Substitutions in a minibinder against centrosomal P4.1-associated protein

The target is centrosomal P4.1-associated protein.

Target sequence: QVEQVLRSGHRIIVFPNGTRKEVSSDGKTVTVTFFNGDIKQIMPDQRVIYYYADAKTTHTTYPDGLEILQFPNNQIEKHYPDGRKEITFPDQTIKNLFLDGREESIFPDGTIIRVQLDGSKIIEFNNGQREVHTAEFKRREYPDGTIKTVYSNGHQETRYTSGRVRVKDTDGNVIMDTTT

Starting binder: MSYLEWLVERMKWLIEQLPFADDDEELEAYLKAAKRLLRRAKAIGAGSPEVKELERLYREFIREYRRRRRR

All structures and binding effects here are computed predictions, not experimental findings.

The first design combined Arg10→Tyr and Arg67→Val. Binder Arg10, in helix 1, had formed a salt bridge with target Asp91, and Arg67, in helix 3, a hydrogen bond to the backbone of target Thr170. Grafting the pair onto the starting binder improved its predicted grip, making this the current lead. Tyr10 packed against target Phe107, while Val67 made no lasting contact. Covering an aromatic patch may have been worth more than an exposed salt bridge, though neither substitution was tested alone.

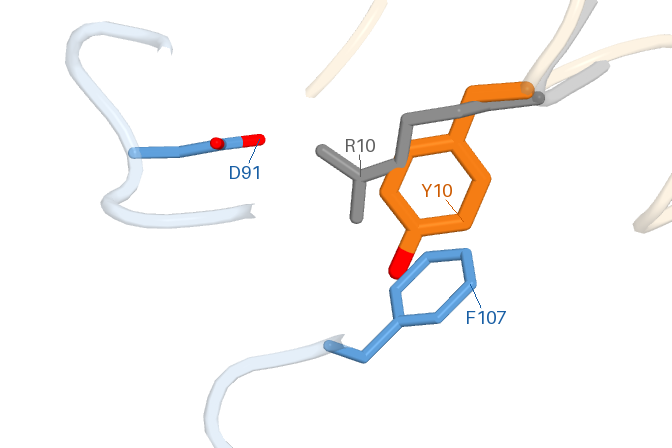
Arg10→Tyr beside target Asp91 and Phe107, with the old side chain gray, the new one orange and target residues blue. In every panel, a dashed line is a polar contact in that particular model; the description keeps to bonds found in a majority of the models.

Next came Trp13→Ile and Phe20→Asp in helix 1. Trp13 had rested on target Ile113 and Phe125, and Phe20 among target Glu131, Lys138, Arg139, Arg140, Lys148 and Val150. The predicted effect was a large impairment. The binder shifted, Ile13 only grazed the target, and Asp20 managed just a backbone hydrogen bond to Lys148. Small, charged aspartate probably could not replace a ring lying against valine and the hydrocarbon stems of long side chains.

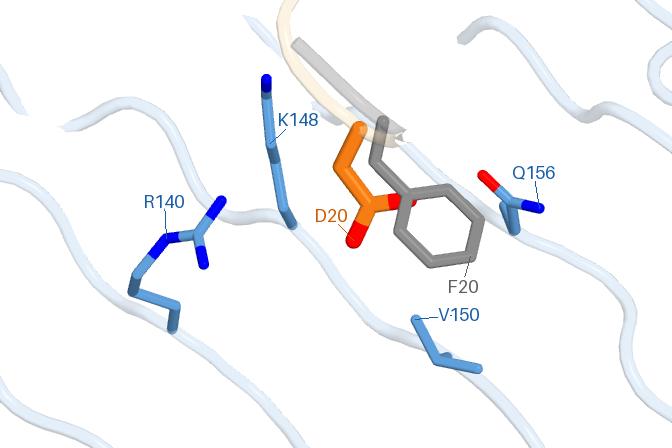
Phe20→Asp with target Arg140, Lys148, Val150 and Gln156, the old binder overlaid on the new pose.

Another design carried Met1→Phe, Glu9→Ser, Asp22→Glu and Glu26→Val. Met1 had packed against target Phe89 and Lys95, and the loop residue Asp22 against target Tyr142. Glu9 and Glu26 had formed salt bridges with target Lys95 and Arg140, respectively. This binder was predicted to fall far short of the current lead. It could not be placed reliably, so the cause was unclear, although losing both charge pairs may have contributed.

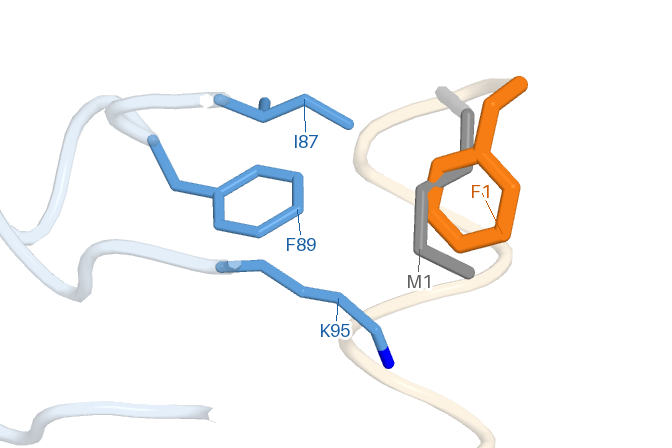
Met1→Phe with target Ile87, Phe89 and Lys95, the variant overlaid on the earlier pose.

Glu26→Ile, in helix 2, was paired with Arg71→Tyr at the binder's C-terminus. Glu26 had bridged to target Arg140, whereas Arg71 had no regular partner. The computed outcome, relative to the current lead, was a large loss. Neither new residue held a contact. Removing the acid near Arg140 with nothing in return may have hurt, but the terminal tyrosine could also have played a part.

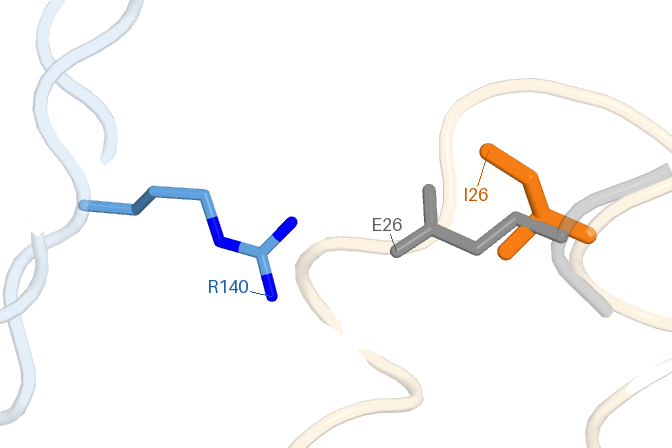
Glu26→Ile beside target Arg140.

Tyr3→Asn, Glu9→Leu and Phe20→Tyr followed. Tyr3 had lain against target Phe89 and Pro90, Glu9 had paired with target Lys95, and Phe20 had filled the pocket around target Arg140 and Val150. Together they greatly loosened the predicted grip, and no dependable binding mode emerged. A lost ring, a lost charge or an extra hydroxyl in the pocket could each have been responsible.

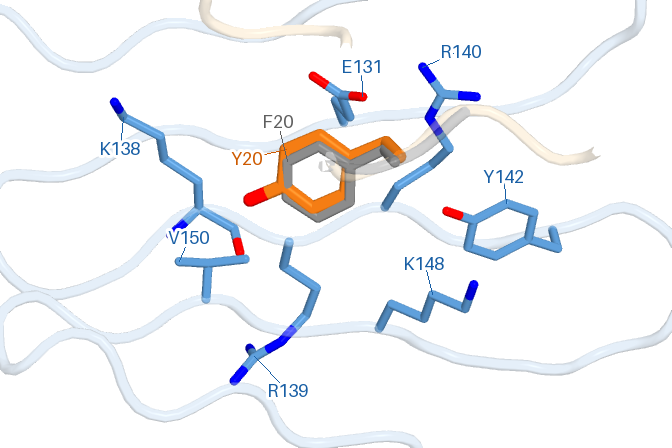
Phe20→Tyr among target Glu131, Lys138, Arg140, Tyr142 and Val150, the variant overlaid on the earlier pose.

The next design had Trp6→Tyr, Glu16→Trp and Phe20→Val. Trp6 had covered target Phe89, Thr93 and Phe107, Glu16 had met target Lys121 and His133, and Phe20 had occupied its pocket. A severe impairment was predicted, with the binder's position left uncertain. Valine is hydrophobic but probably too short to stand in for the ring, and tryptophan brought bulk to a polar site.

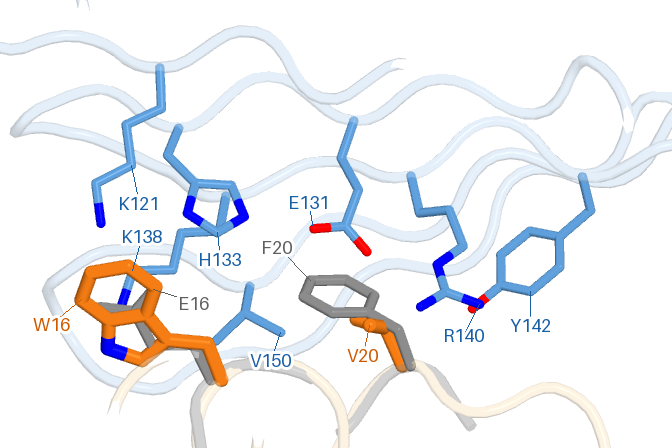
Phe20→Val and Glu16→Trp near target Lys121, His133, Lys138, Arg140 and Val150, the variant overlaid on the earlier pose.

Tyr3→Met was tried with Gln17→Asp. Tyr3 had packed against target Phe89 and Pro90, and Gln17 had hydrogen-bonded to target Glu131 and Arg140. The modelled binder badly underperformed the current lead and lacked a trustworthy pose. Methionine offers no flat face for proline to stack on, and aspartate may have been repelled by Glu131.

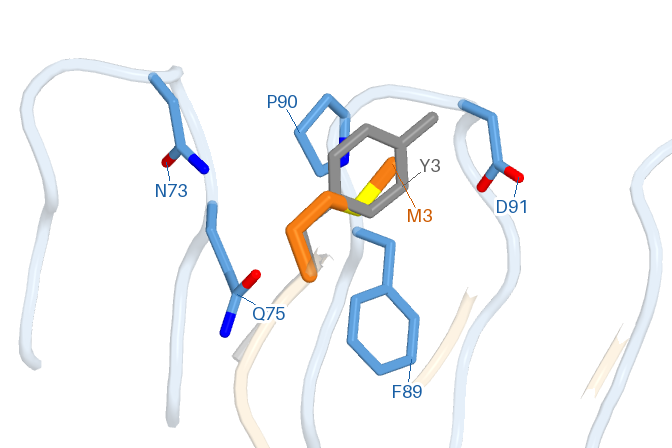
Tyr3→Met near target Gln75, Phe89, Pro90 and Asp91, the variant overlaid on the earlier pose.

Then came Ser2→Thr, Met11→Ile and Arg68→Ser. Ser2 had brushed target Gln75 and Phe89, Arg68 had brushed target Gln156, and Met11 had no persistent target contact. The predicted outcome was a gain, and this became the current lead. Thr2 touched as lightly as serine had, Ile11 and Ser68 stayed off the target, and binder Arg71 picked up a hydrogen bond to Gln156. These small differences do not clearly explain the gain.

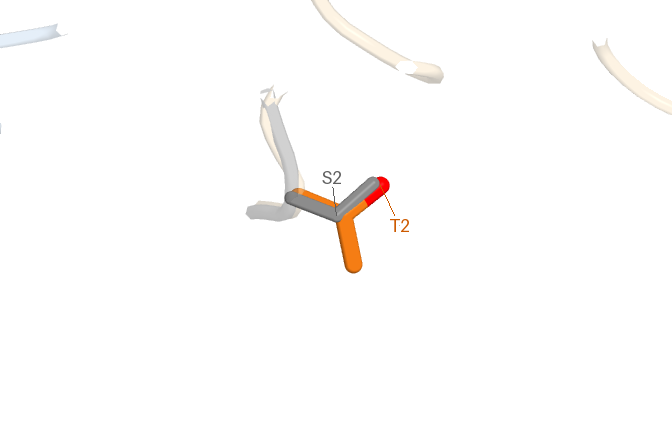
Ser2→Thr, with no target residue near enough to be drawn.

Trp6→His, Trp13→Phe, Arg40→Glu and Ile44→Val went in together. Trp6 had packed against target Phe89, Thr93 and Phe107 and hydrogen-bonded to target Asp91, while Trp13 had covered target Ile113, Ile123 and Phe125. In helix 2, Arg40 had grazed Asp91 and Ile44 had no partner. Adding these improved the predicted grip, and all were carried into the current lead.

His6 kept tryptophan's contacts except Phe107, and Phe13 covered the same patch as before. Glu40 and Val44 had no lasting contacts. Binder Tyr30 gained a hydrogen bond to target Arg140, while Arg71 lost its own to Gln156. Smaller rings may have let the binder settle better, but no one substitution can take the credit.

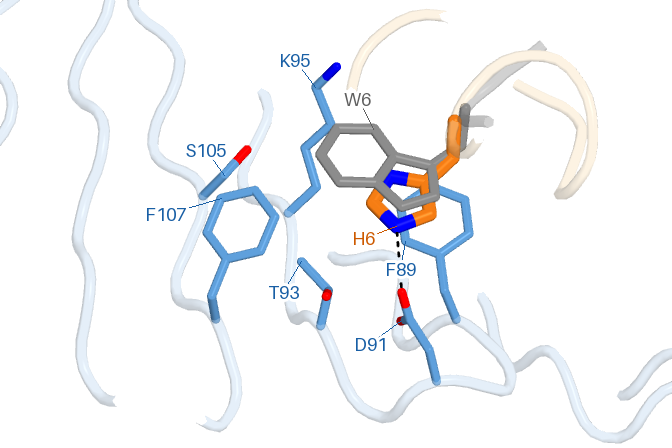
Trp6→His with target Phe89, Asp91, Thr93, Lys95 and Phe107.

His6→Asp, Phe20→Leu and Tyr30→Leu came next. His6 had hydrogen-bonded to target Asp91, Tyr30 to target Arg140, and Phe20 had sat in the pocket beside Arg140. The prediction was a large impairment, with no credible placement. Asp6 would face another acid, Leu30 has no hydroxyl, and Leu20 lacks a flat ring, so any of them might have contributed.

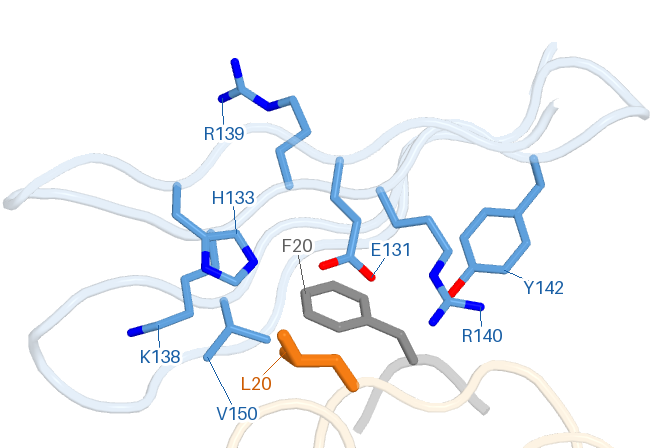
Phe20→Leu among target Glu131, Lys138, Arg140, Tyr142 and Val150, the variant overlaid on the earlier pose.

His6→Lys was combined with Glu16→Tyr. His6 had touched target Phe89, Asp91 and Thr93, and Glu16 had leaned on target His133 and Lys138. This binder was predicted to underperform the current lead. Lys6 kept its packing, formed a salt bridge with Asp91 and hydrogen-bonded to Thr93. Tyr16 retained glutamate's neighbors, but binder Asp22 left target Tyr142. The contacts explain little, though losing the acid beside Lys138 may have mattered.

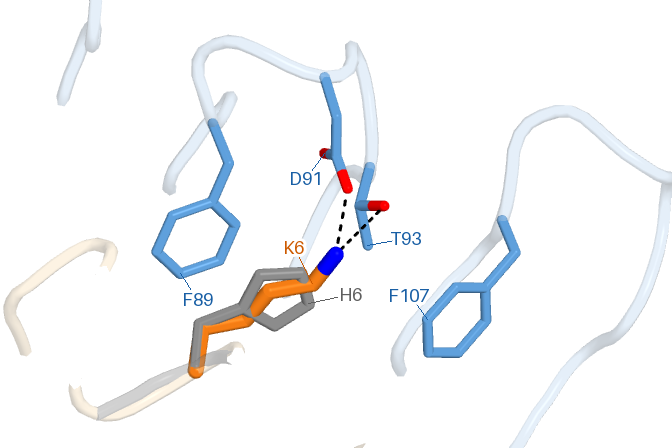
His6→Lys with target Phe89, Asp91, Thr93 and Phe107.

Glu26→Trp was tried with Arg71→Asp. Glu26 had been paired with target Arg140, and Arg71 had just reached target Gly172. Against the current lead, the computed outcome was a wash, so neither was kept. Trp26 packed against target Phe125, and Asp71 had no partner. The salt bridge appeared dispensable here, perhaps because of the new packing or because Tyr30 could now engage Arg140.

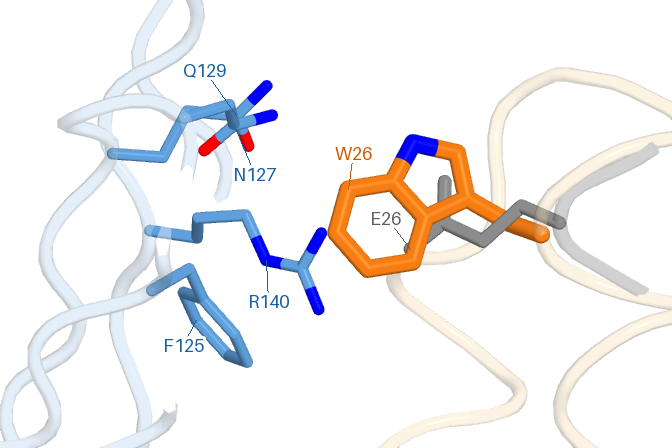
Glu26→Trp with target Phe125, Asn127, Gln129 and Arg140.

Another design carried Tyr3→Arg and Phe20→Tyr. Tyr3 had lain across target Phe89, Pro90 and Asp91, and Phe20 between target Lys138, Arg140, Val150 and their neighbors. The pair sharply weakened the predicted grip and left the pose unresolved. Arginine may suit the Phe89 and Pro90 surface poorly, or the pocket may not accept a hydroxyl. As before, changing both sites left the blame undivided.

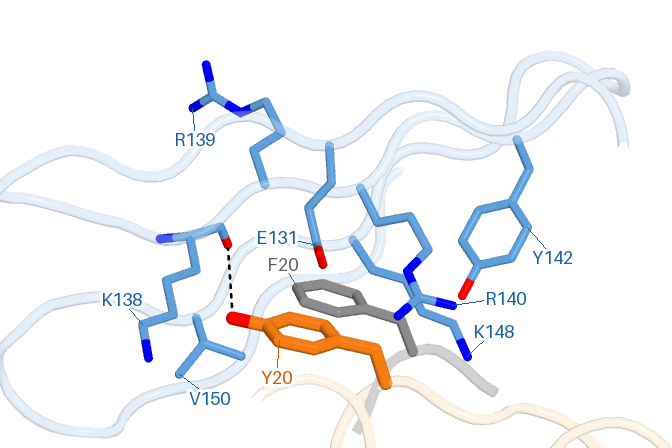
Phe20→Tyr with target Glu131, Lys138, Arg140, Lys148 and Val150, the variant overlaid on the earlier pose.

Tyr3→Phe, Phe13→Met, Gln17→Tyr and Glu26→Asp followed. Tyr3 had covered target Phe89, Pro90 and Asp91, and Phe13 target Ile113, Ile123 and Phe125. Gln17 had bonded to target Glu131 and Arg140, and Glu26 to Arg140. The prediction was a probable wash, leaving the current lead in place.

Phe3 preserved tyrosine's contacts, suggesting that the ring mattered more than the hydroxyl. Met13 kept both isoleucines and reached target Lys121, Tyr17 packed against Phe125 and Glu131, and Asp26 only skimmed target Gln129. Binder Glu16 gained a salt bridge to target Lys138, while binder Glu40 came near the like-charged Asp91. Gains and losses may have cancelled.

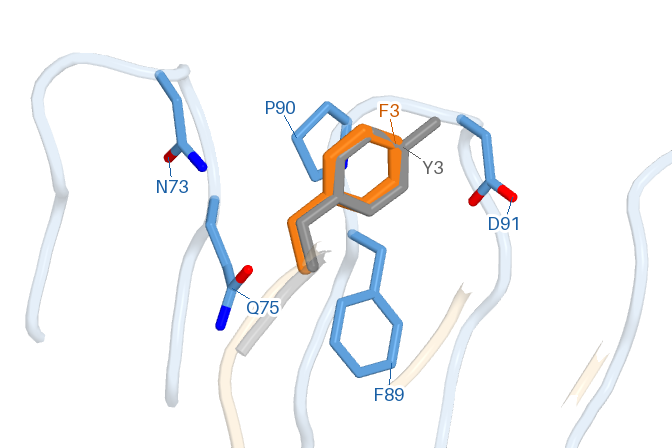
Tyr3→Phe with target Gln75, Phe89, Pro90 and Asp91.

Next were Tyr10→Phe and Phe13→Asp, whose original rings had covered target Phe107 and the target's Ile113, Ile123 and Phe125 patch, respectively. The modelled binder performed like the current lead and did not replace it. Phe10 stayed on Phe107, while Asp13 touched Ile113 and formed a salt bridge with target Lys121. Binder Gln17 traded its hydrogen bonds for packing on Phe125, and Glu16 left target His133. The new charge pair may have offset the lost hydrophobic contact.

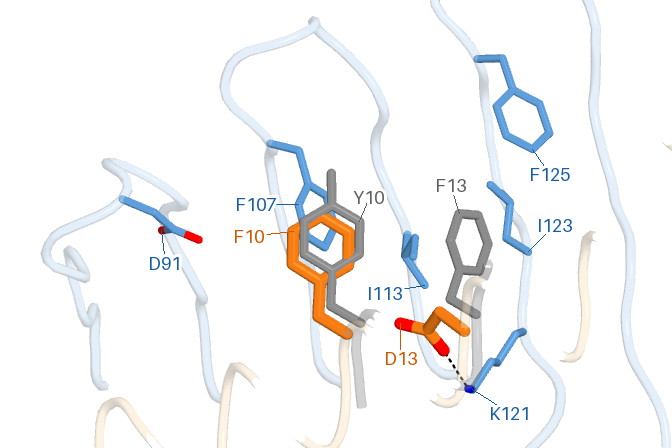
Phe13→Asp and Tyr10→Phe with target Phe107, Ile113, Lys121, Ile123 and Phe125.

Glu16→Asp was paired with Lys32→Arg. Glu16 had rested against target His133 and Lys138, while Lys32, in helix 2, had no stable target contact. The predicted outcome against the current lead was a wash, and neither was retained. Asp16 kept both neighbors and formed a salt bridge with Lys138, Arg32 stayed clear, and the binder's Phe20 backbone gained a hydrogen bond to target Arg140. Either acid seemed to suit this site.

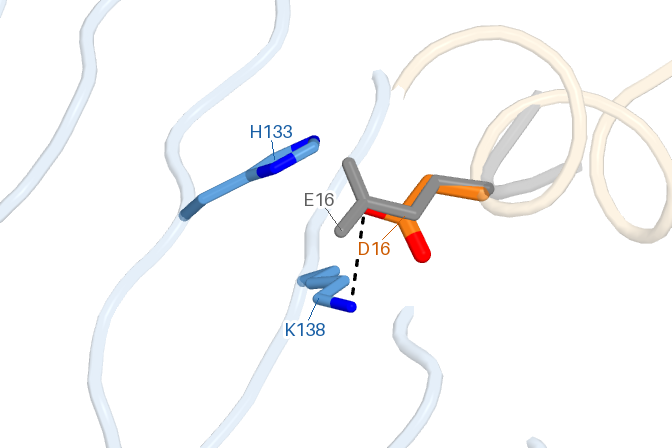
Glu16→Asp with target His133 and Lys138.

The best design overall carried Ser2→Thr, Trp6→His, Arg10→Tyr, Met11→Ile, Trp13→Phe, Arg40→Glu, Ile44→Val, Arg67→Val and Arg68→Ser. It was predicted to bind far better than the starting binder, with a confidently modelled interface.

Final binder: MTYLEHLVEYIKFLIEQLPFADDDEELEAYLKAAKRLLREAKAVGAGSPEVKELERLYREFIREYRVSRRR

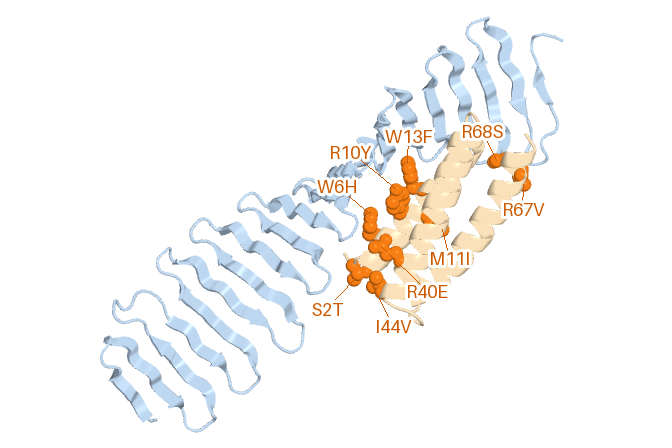
The final complex, with the target pale blue, the binder pale orange and side chains that differ from the start as orange spheres.

Overall, the predictions favored laying helix 1 across the target's strands, with phenylalanine at binder position 20 in the pocket around target Arg140 and Val150. Every design replacing it did far worse, although always alongside other substitutions. They also favored tyrosine or phenylalanine at position 3, against target Phe89 and Pro90, and at position 10, against target Phe107. Histidine suited position 6, where it could both pack and bond to target Asp91.

Among the polar contacts, the predictions favored keeping Glu9 opposite target Lys95, an acid at position 16 near target Lys138, and Tyr30 bonded to target Arg140. Positions 13, 17 and 26 were more forgiving, with Phe, Gln and Glu retained but some quite different side chains tolerated. The choices to avoid, all judged from combined substitutions, were nonaromatic residues at 3, aspartate at 6 or 17, bulky rings at 16, valine or isoleucine at 26, and anything other than phenylalanine at 20.